# Designing a minibinder against an Hsp90 activator family protein

The target is an Activator of Hsp90 ATPase 1 family protein from Prosthecochloris.

Target sequence: MEEIRTEMIIPARQETVWKVLTNFPLYREWNPVIPEVSGDLGVGRTLEIQIRFPLLPPVRIETHVMMVKPGESFCWKGHMFSGRFVEGFHFFELQSKGPDRTLFVNREVFSGILSGPALVPLARMLQDGYERMNLGLRNYIESGVSH

Starting binder: MSRRERRRARAERDMQRVAREYQIDISRLEAELEELERRGEGGSPAAREVERALDAEAILFVRYVAYAYYYLNN

Folding the sequences together gives this model.
């Protein structure tokens, strides 16, 4: 089982970050990798997301909400191709690190057949994308918090 | 635009075109599998052949995307 994990300190309180993270209609303002999310954030509910990575046409997939800890984290599960091929549990997690300091953990745990050295560049692409997502979140919050 | 930037832009367009061809092939195989399932043949030998082809094509597509990403960043 392979994990892609990225982290970033966001200069805001945890509840401020949570409100942005769960305000799906505004994802297009900050999230270059997942510019569209529609549906309700509730365990057992589905979300339709649009994913954008370099070299790929935009892809719209259905995800299933697996876990919600209000104010702290949520997880959704998605897959591409056949259901046994690429399946990922994507976790969005927040931890307070002090006043106006929140650790944002953006990670995905993969299951399925994809493994081996030929997939290292794919893992790099995903990591780079998640880092861009994290930076987008921080920049968006900094632009709204500082003024 | 510099010569290096033009070369990179062309390579990116070419690679996106190849990636799209993979996605078209995968979509065709997915549609074939859906048709077999609609006819009640979802567990048949024909459906298993399509699943194997879909898995093989998906592997090639993922490997191509990984290669293209590496090439453009090195």

All structures and binding outcomes described here are computed, and none has been measured in a laboratory.

## Helix faces along target Leu55, Phe81 and Pro121

The first variant carries Gln16→Ile + Ile26→Tyr + Ala68→Phe, and it is a poorer predicted binder than the start. In the starting design, binder Gln16 rests against target Leu55, while binder Ile26 and Ala68 only graze target Phe81 and Leu55, respectively. The variant cannot be placed reliably on the target. The added rings may crowd the interface, but there are no trustworthy contacts to confirm that. The start remains the template, the design on which the next variant is built.

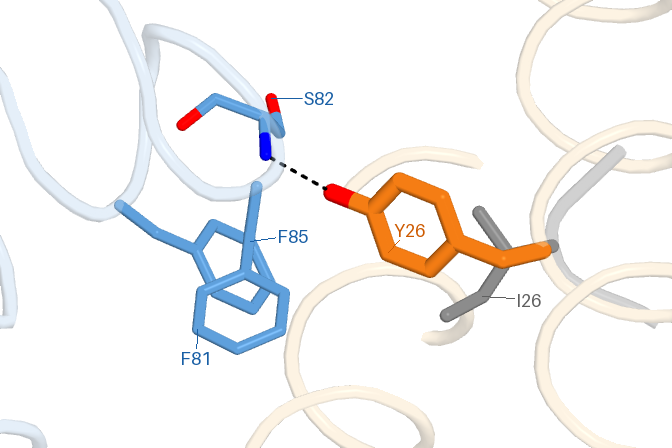
Binder Ile26→Tyr beside target Phe81, Ser82 and Phe85, with the old side chain gray, the new one orange and target residues blue. Only one of the repeated predictions is pictured each time, with dashes for its possible hydrogen bonds; a bond that most other predictions lack is treated as absent in the text.

With Tyr70→Ala, the modelled interface improves. The binder's tyrosine hardly engages target Pro121, whereas alanine sits against it. A methyl group probably lets the helix approach the proline ring more comfortably, and alanine also suits a helical backbone. This variant becomes the template.

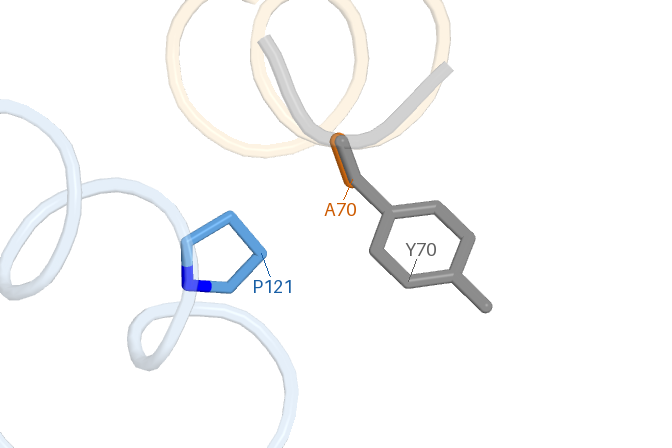
Binder Tyr70→Ala next to target Pro121.

Ala58→Tyr + Ile59→Leu + Val62→Pro comes out far behind in the prediction. In the template, all three binder residues lean on target Phe85, and the valine also meets target Phe81. The variant has no dependable binding arrangement. Proline is a natural suspect because it cannot donate a helical backbone hydrogen bond, although this combination does not isolate it.

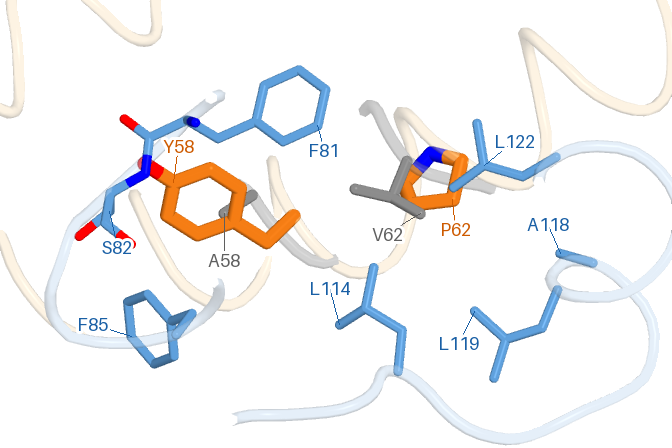
Binder Ala58→Tyr and Val62→Pro near target Phe81, Phe85, Leu114 and Leu122.

For Glu30→Ala + Phe61→Val, the predicted effect is strongly negative. Binder Glu30 hydrogen-bonds to the backbone of target Gly83 in the template, and binder Phe61 lies against target Leu56 and Phe81. Alanine cannot make that bond, and valine has much less reach than a phenyl ring. Either loss could explain why the variant's placement becomes uncertain.

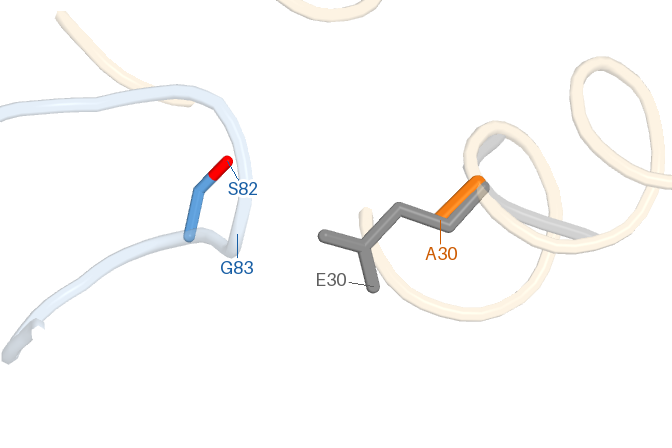
Binder Glu30→Ala near target Ser82 and Gly83, with the variant laid onto the template's pose.

Glu30→Tyr + Ala68→Lys is inferior by the score. It again removes the carboxylate that bonds to target Gly83, and it puts a charge where binder Ala68 touches target Leu55. Both are plausible liabilities, but no reliable complex emerges to distinguish them.

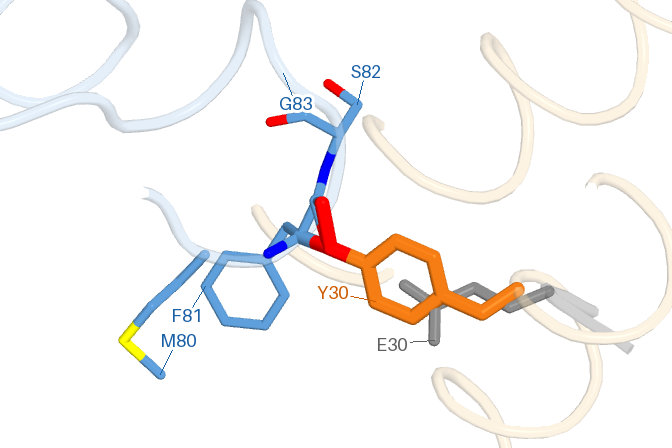
Binder Glu30→Tyr beside target Met80, Phe81, Ser82 and Gly83.

## The surface around target Phe81, Phe85 and Leu122

The variant Gln23→Met + Ala58→Tyr + Ala66→Gly is a far better predicted binder and becomes the template. Binder Met23 keeps the glutamine's contact with target Pro57 and adds target Phe81. Binder Tyr58 spans target Phe81, Phe85 and Leu114, where alanine reaches only Phe85. Binder Gly66, in contrast, only brushes target Pro121 and Leu122, which alanine contacts more fully.

Nearby, binder Ile26 and Glu30 settle against target Phe81, and the glutamate bonds to the backbone of target Ser82. Binder Val62 gives up target Phe81, and binder Met15 and Tyr69 lose their packing against target Leu55. Fuller coverage of the target's aromatic patch probably outweighs those losses, though no single substitution can take the credit. Tyr58 is evidently tolerated in this company.

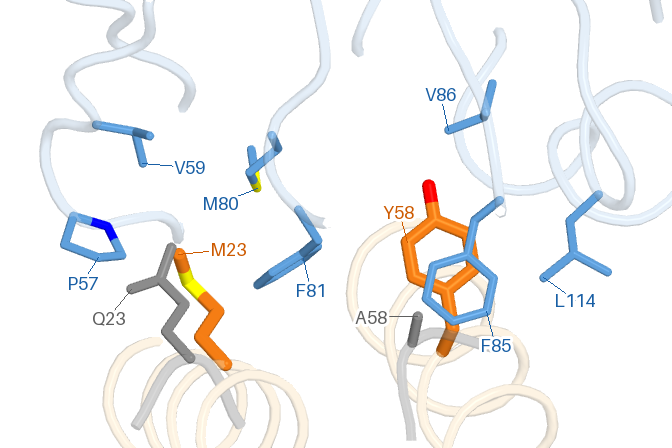
Binder Ala58→Tyr and Gln23→Met among target Pro57, Met80, Phe81, Phe85 and Leu114.

With Val62→Leu, the modelled interface deteriorates. The binder's valine contacts target Leu119 and Leu122, while leucine keeps Leu122 but trades Leu119 for Ala118. Both side chains are hydrophobic, so the difference probably lies in shape, with the compact valine fitting this stretch of target helix more closely.

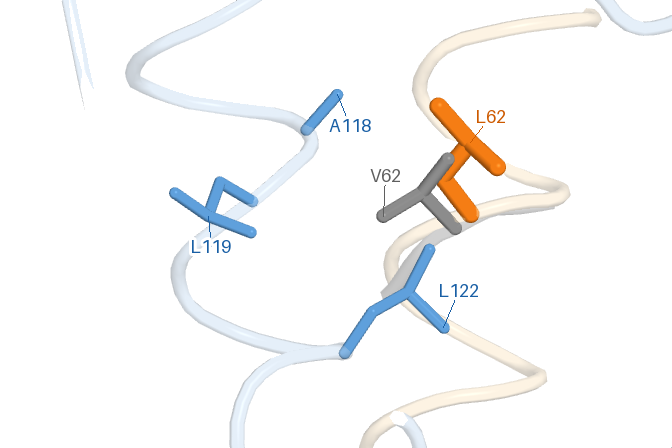
Binder Val62→Leu beside target Ala118, Leu119 and Leu122.

Met15→Gly + Asp55→Ile comes out ahead in the prediction, and both substitutions enter the template. Binder position 15 only skims target Leu55 before and after. Binder position 55 exchanges a salt bridge with target Arg84 for nonpolar contact with target Phe85. Binder Gln16 also gains contacts with target Leu56 and Pro57, including a hydrogen bond to the Leu56 backbone. Covering an aromatic ring may be worth more here than the ion pair, but the gain could also come from the adjustment around the glutamine.

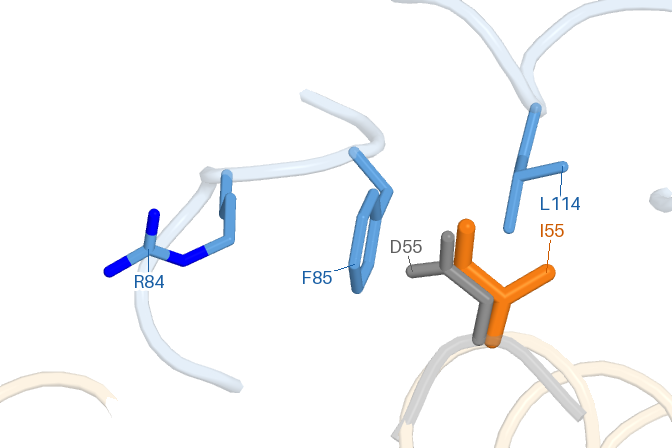
Binder Asp55→Ile near target Arg84, Phe85 and Leu114.

## The flanks near target Asp128, Pro57 and Arg84

The predicted effect of Leu33→Pro + Tyr67→Phe + Tyr69→His is negative. Binder His69 preserves the tyrosine's contacts with target Arg124, Met125 and Asp128, including the hydrogen bond to Asp128, but no longer reaches target Pro54 and Leu55. Binder Pro33 largely withdraws from target Arg84, whose salt bridge shifts from binder Glu37 to Glu51. Binder position 67 loses a marginal touch on target Pro121. Either the smaller ring at 69 or a proline within the first helix could account for the result.

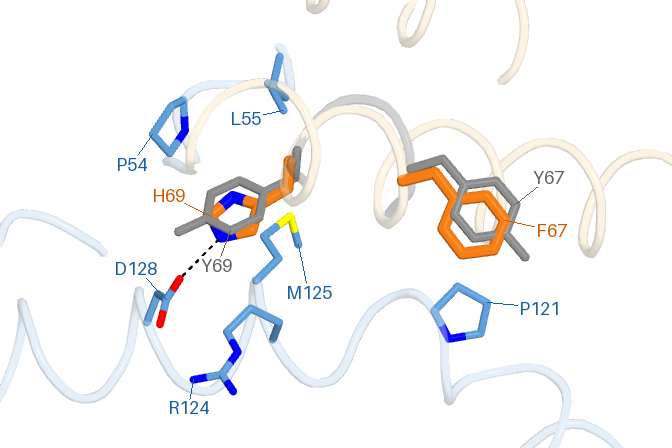
Binder Tyr69→His and Tyr67→Phe with target Pro54, Leu55, Pro121, Arg124, Met125 and Asp128.

Ala19→Ser + Met23→Phe + Ile59→Leu is about level with the template by the score and is not adopted. Binder Ser19 turns the alanine's glancing contacts into a hydrogen bond to the target Leu55 backbone and packing against target Leu56. Binder Phe23 adds target Val59 to the methionine's partners, and binder Leu59 reaches target Ala118. Meanwhile, binder Phe61 loses target Met80. The added contacts bring no clear net benefit.

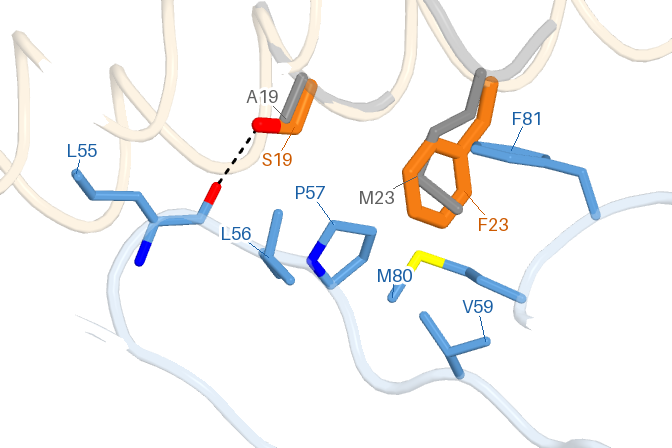
Binder Met23→Phe and Ala19→Ser near target Leu55, Leu56, Pro57, Val59, Met80 and Phe81.

Glu57→Thr leaves the prediction essentially unchanged. Neither residue makes a lasting contact with the target, which fits the neutral result, and the template keeps its glutamate.

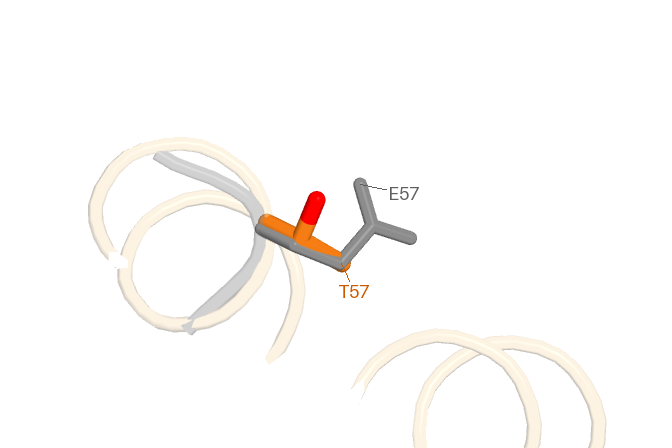
Binder Glu57→Thr, with no target residue close enough to be drawn.

With Glu30→Asp, the modelled interface holds about steady. The shorter binder side chain retains the hydrogen bonds to target Ser82, loses contact with target Phe81 and gains a salt bridge to target Arg84. These changes may roughly cancel. Glutamate stays in the template, but either acid appears to serve.

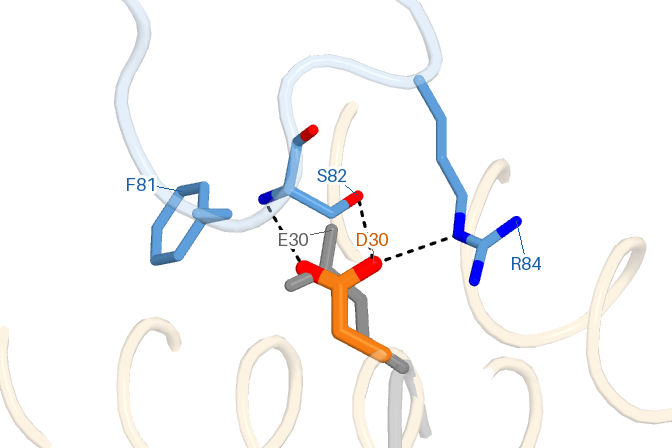
Binder Glu30→Asp beside target Phe81, Ser82 and Arg84.

## The middle of the binder's second helix

Glu34→Asp + Val62→Pro yields a poorer predicted binder. Binder Asp34 forms a salt bridge with target Arg84, which the glutamate scarcely reaches. Binder Pro62 keeps target Leu122 but swaps target Leu119 and Pro121 for Phe85 and Ala118. Its neighbours shift too: binder Leu54 and Ile55 lose target Phe85, and binder Tyr58 exchanges target Val86 for Arg84.

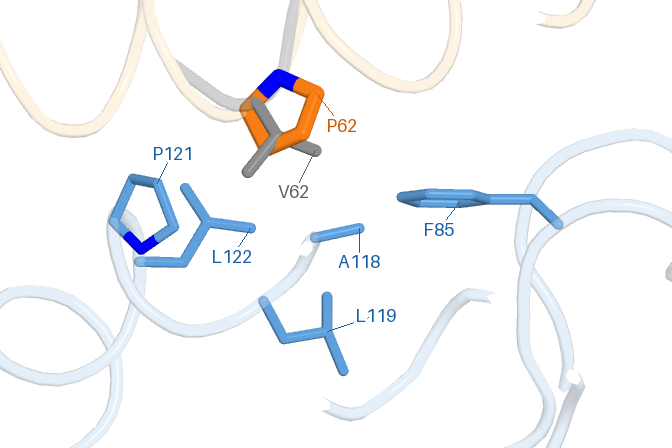
Binder Val62→Pro among target Phe85, Ala118, Leu119, Pro121 and Leu122.

Val62→Pro alone also comes out behind in the prediction. The same contacts change along the second helix, so the proline is sufficient to cause that rearrangement without binder Asp34. It probably distorts the helix and disturbs the packing of the preceding turns. This supports the suspicion that it contributes to the earlier result with Ala58→Tyr + Ile59→Leu + Val62→Pro.

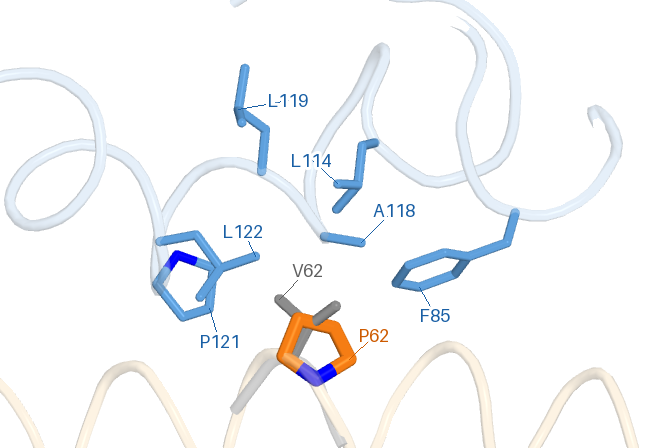
Binder Val62→Pro with target Phe85, Leu114, Ala118, Leu119, Pro121 and Leu122.

For Ile59→Leu on its own, the predicted effect is about neutral. The binder's isoleucine has no persistent target partner in this template, and leucine reaches target Ala118. That small contact apparently adds little, so isoleucine is retained.

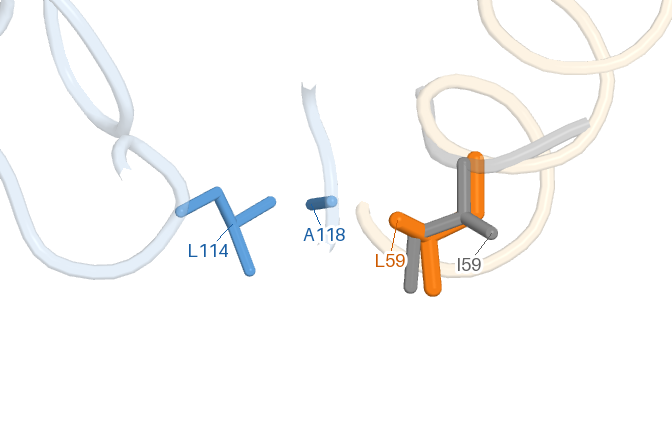
Binder Ile59→Leu near target Leu114 and Ala118.

Arg20→His + Tyr58→Phe + Phe61→Tyr is markedly inferior by the score. Binder His20 loses the arginine's contact with target Pro57. Binder Phe58 trades target Phe85 for Leu119, and binder Tyr61 loses target Met80. The bond from binder Gln16 to the target Leu56 backbone also disappears, as does the contact of binder Ala68 with target Leu55. A hydroxyl at binder position 61 may be costly among nonpolar neighbours, but its effect cannot be separated from those of the other two substitutions.

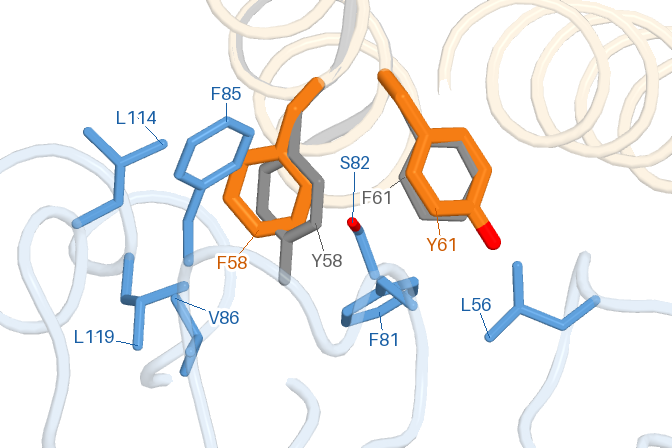
Binder Tyr58→Phe and Phe61→Tyr among target Leu56, Phe81, Phe85, Val86, Leu114 and Leu119.

With Met23→Gln + Ile55→Asp + Tyr58→Ala, which restores three starting residues, the modelled interface deteriorates sharply. Binder Gln23 keeps target Pro57 but loses Met80 and Phe81. Binder Ala58 still touches target Phe81 and Phe85 but cannot reach Val86 or Leu114. Binder Asp55 regains its salt bridge to target Arg84 and stays against Phe85, yet this does not compensate. Binder Gly15, Gly66 and Ala70 are all still present, so the larger side chains matter as a group, probably by covering hydrophobic surface.

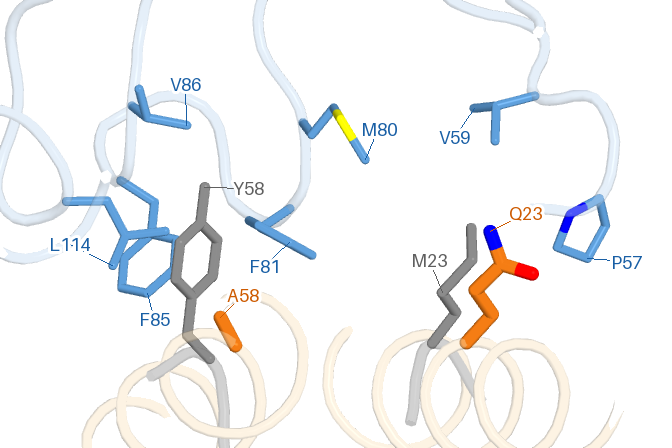
Binder Tyr58→Ala and Met23→Gln near target Pro57, Met80, Phe81, Phe85, Val86 and Leu114.

## The binder's amino terminus and the start of its second helix

Ser2→Thr + Ala47→Gly comes out about even in the prediction. Neither binder position holds a steady contact with the target before or after, and the template is unchanged.

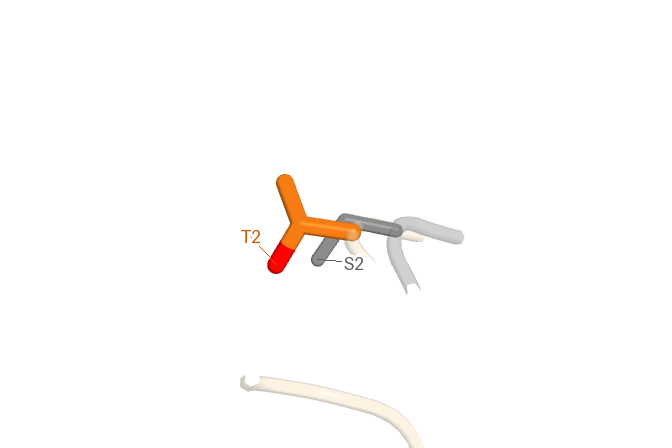
Binder Ser2→Thr, with no target residue near enough to appear.

## What this target wants from a binder

The best design overall is a far better predicted binder than the start, and its interface is modelled with confidence. It carries Met15→Gly + Gln23→Met + Asp55→Ile + Ala58→Tyr + Ala66→Gly + Tyr70→Ala.

Final binder: MSRRERRRARAERDGQRVAREYMIDISRLEAELEELERRGEGGSPAAREVERALIAEYILFVRYVGYAYAYLNN

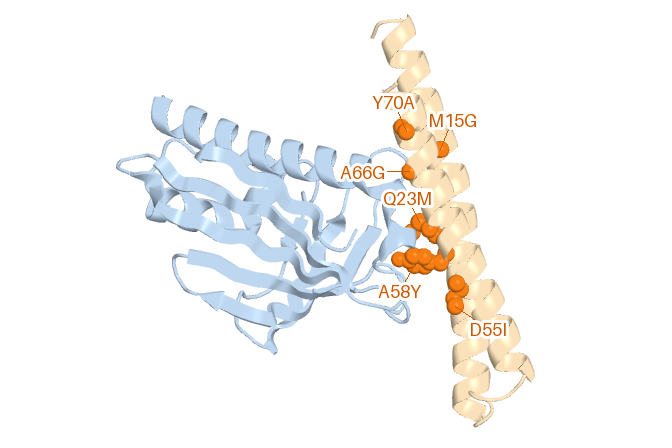
The whole final complex, with the target pale blue, the binder pale orange and side chains that differ from the start as orange spheres.

The predictions favor broad hydrophobic coverage of the target loop bearing Met80, Phe81, Phe85 and Val86. On the binder, that means methionine or phenylalanine at 23, aromatic Tyr58 and Phe61, and aliphatic support from Ile26, Leu54 and Ile55. The evidence for these comes from combined substitutions and modelled contacts, so their individual shares remain uncertain.

Against the target helix around Pro121 and Leu122, the predictions favor compact binder residues, valine at 62 and alanine at 70, each supported by single substitutions. Binder Val65, Ala68 and Leu72 extend the nonpolar face toward target Leu55 and Leu56, and binder Tyr69 reaches from that loop to target Asp128.

Polar contacts border this surface. The favored arrangement has an acid at binder position 30 bonding to target Ser82, binder Gln16 bonding to the target Leu56 backbone, binder Arg20 lying along target Pro57, and binder Glu37 pairing with target Arg84.

The predictions argue against proline within the helices, most clearly at binder position 62, and against leucine at that same site. They also disfavor reverting binder positions 23, 55 and 58 together, and suggest caution in replacing Phe61 or removing the acid at 30. An extra salt bridge or peripheral contact does not reliably help, so the hydrophobic fit is the first thing to preserve.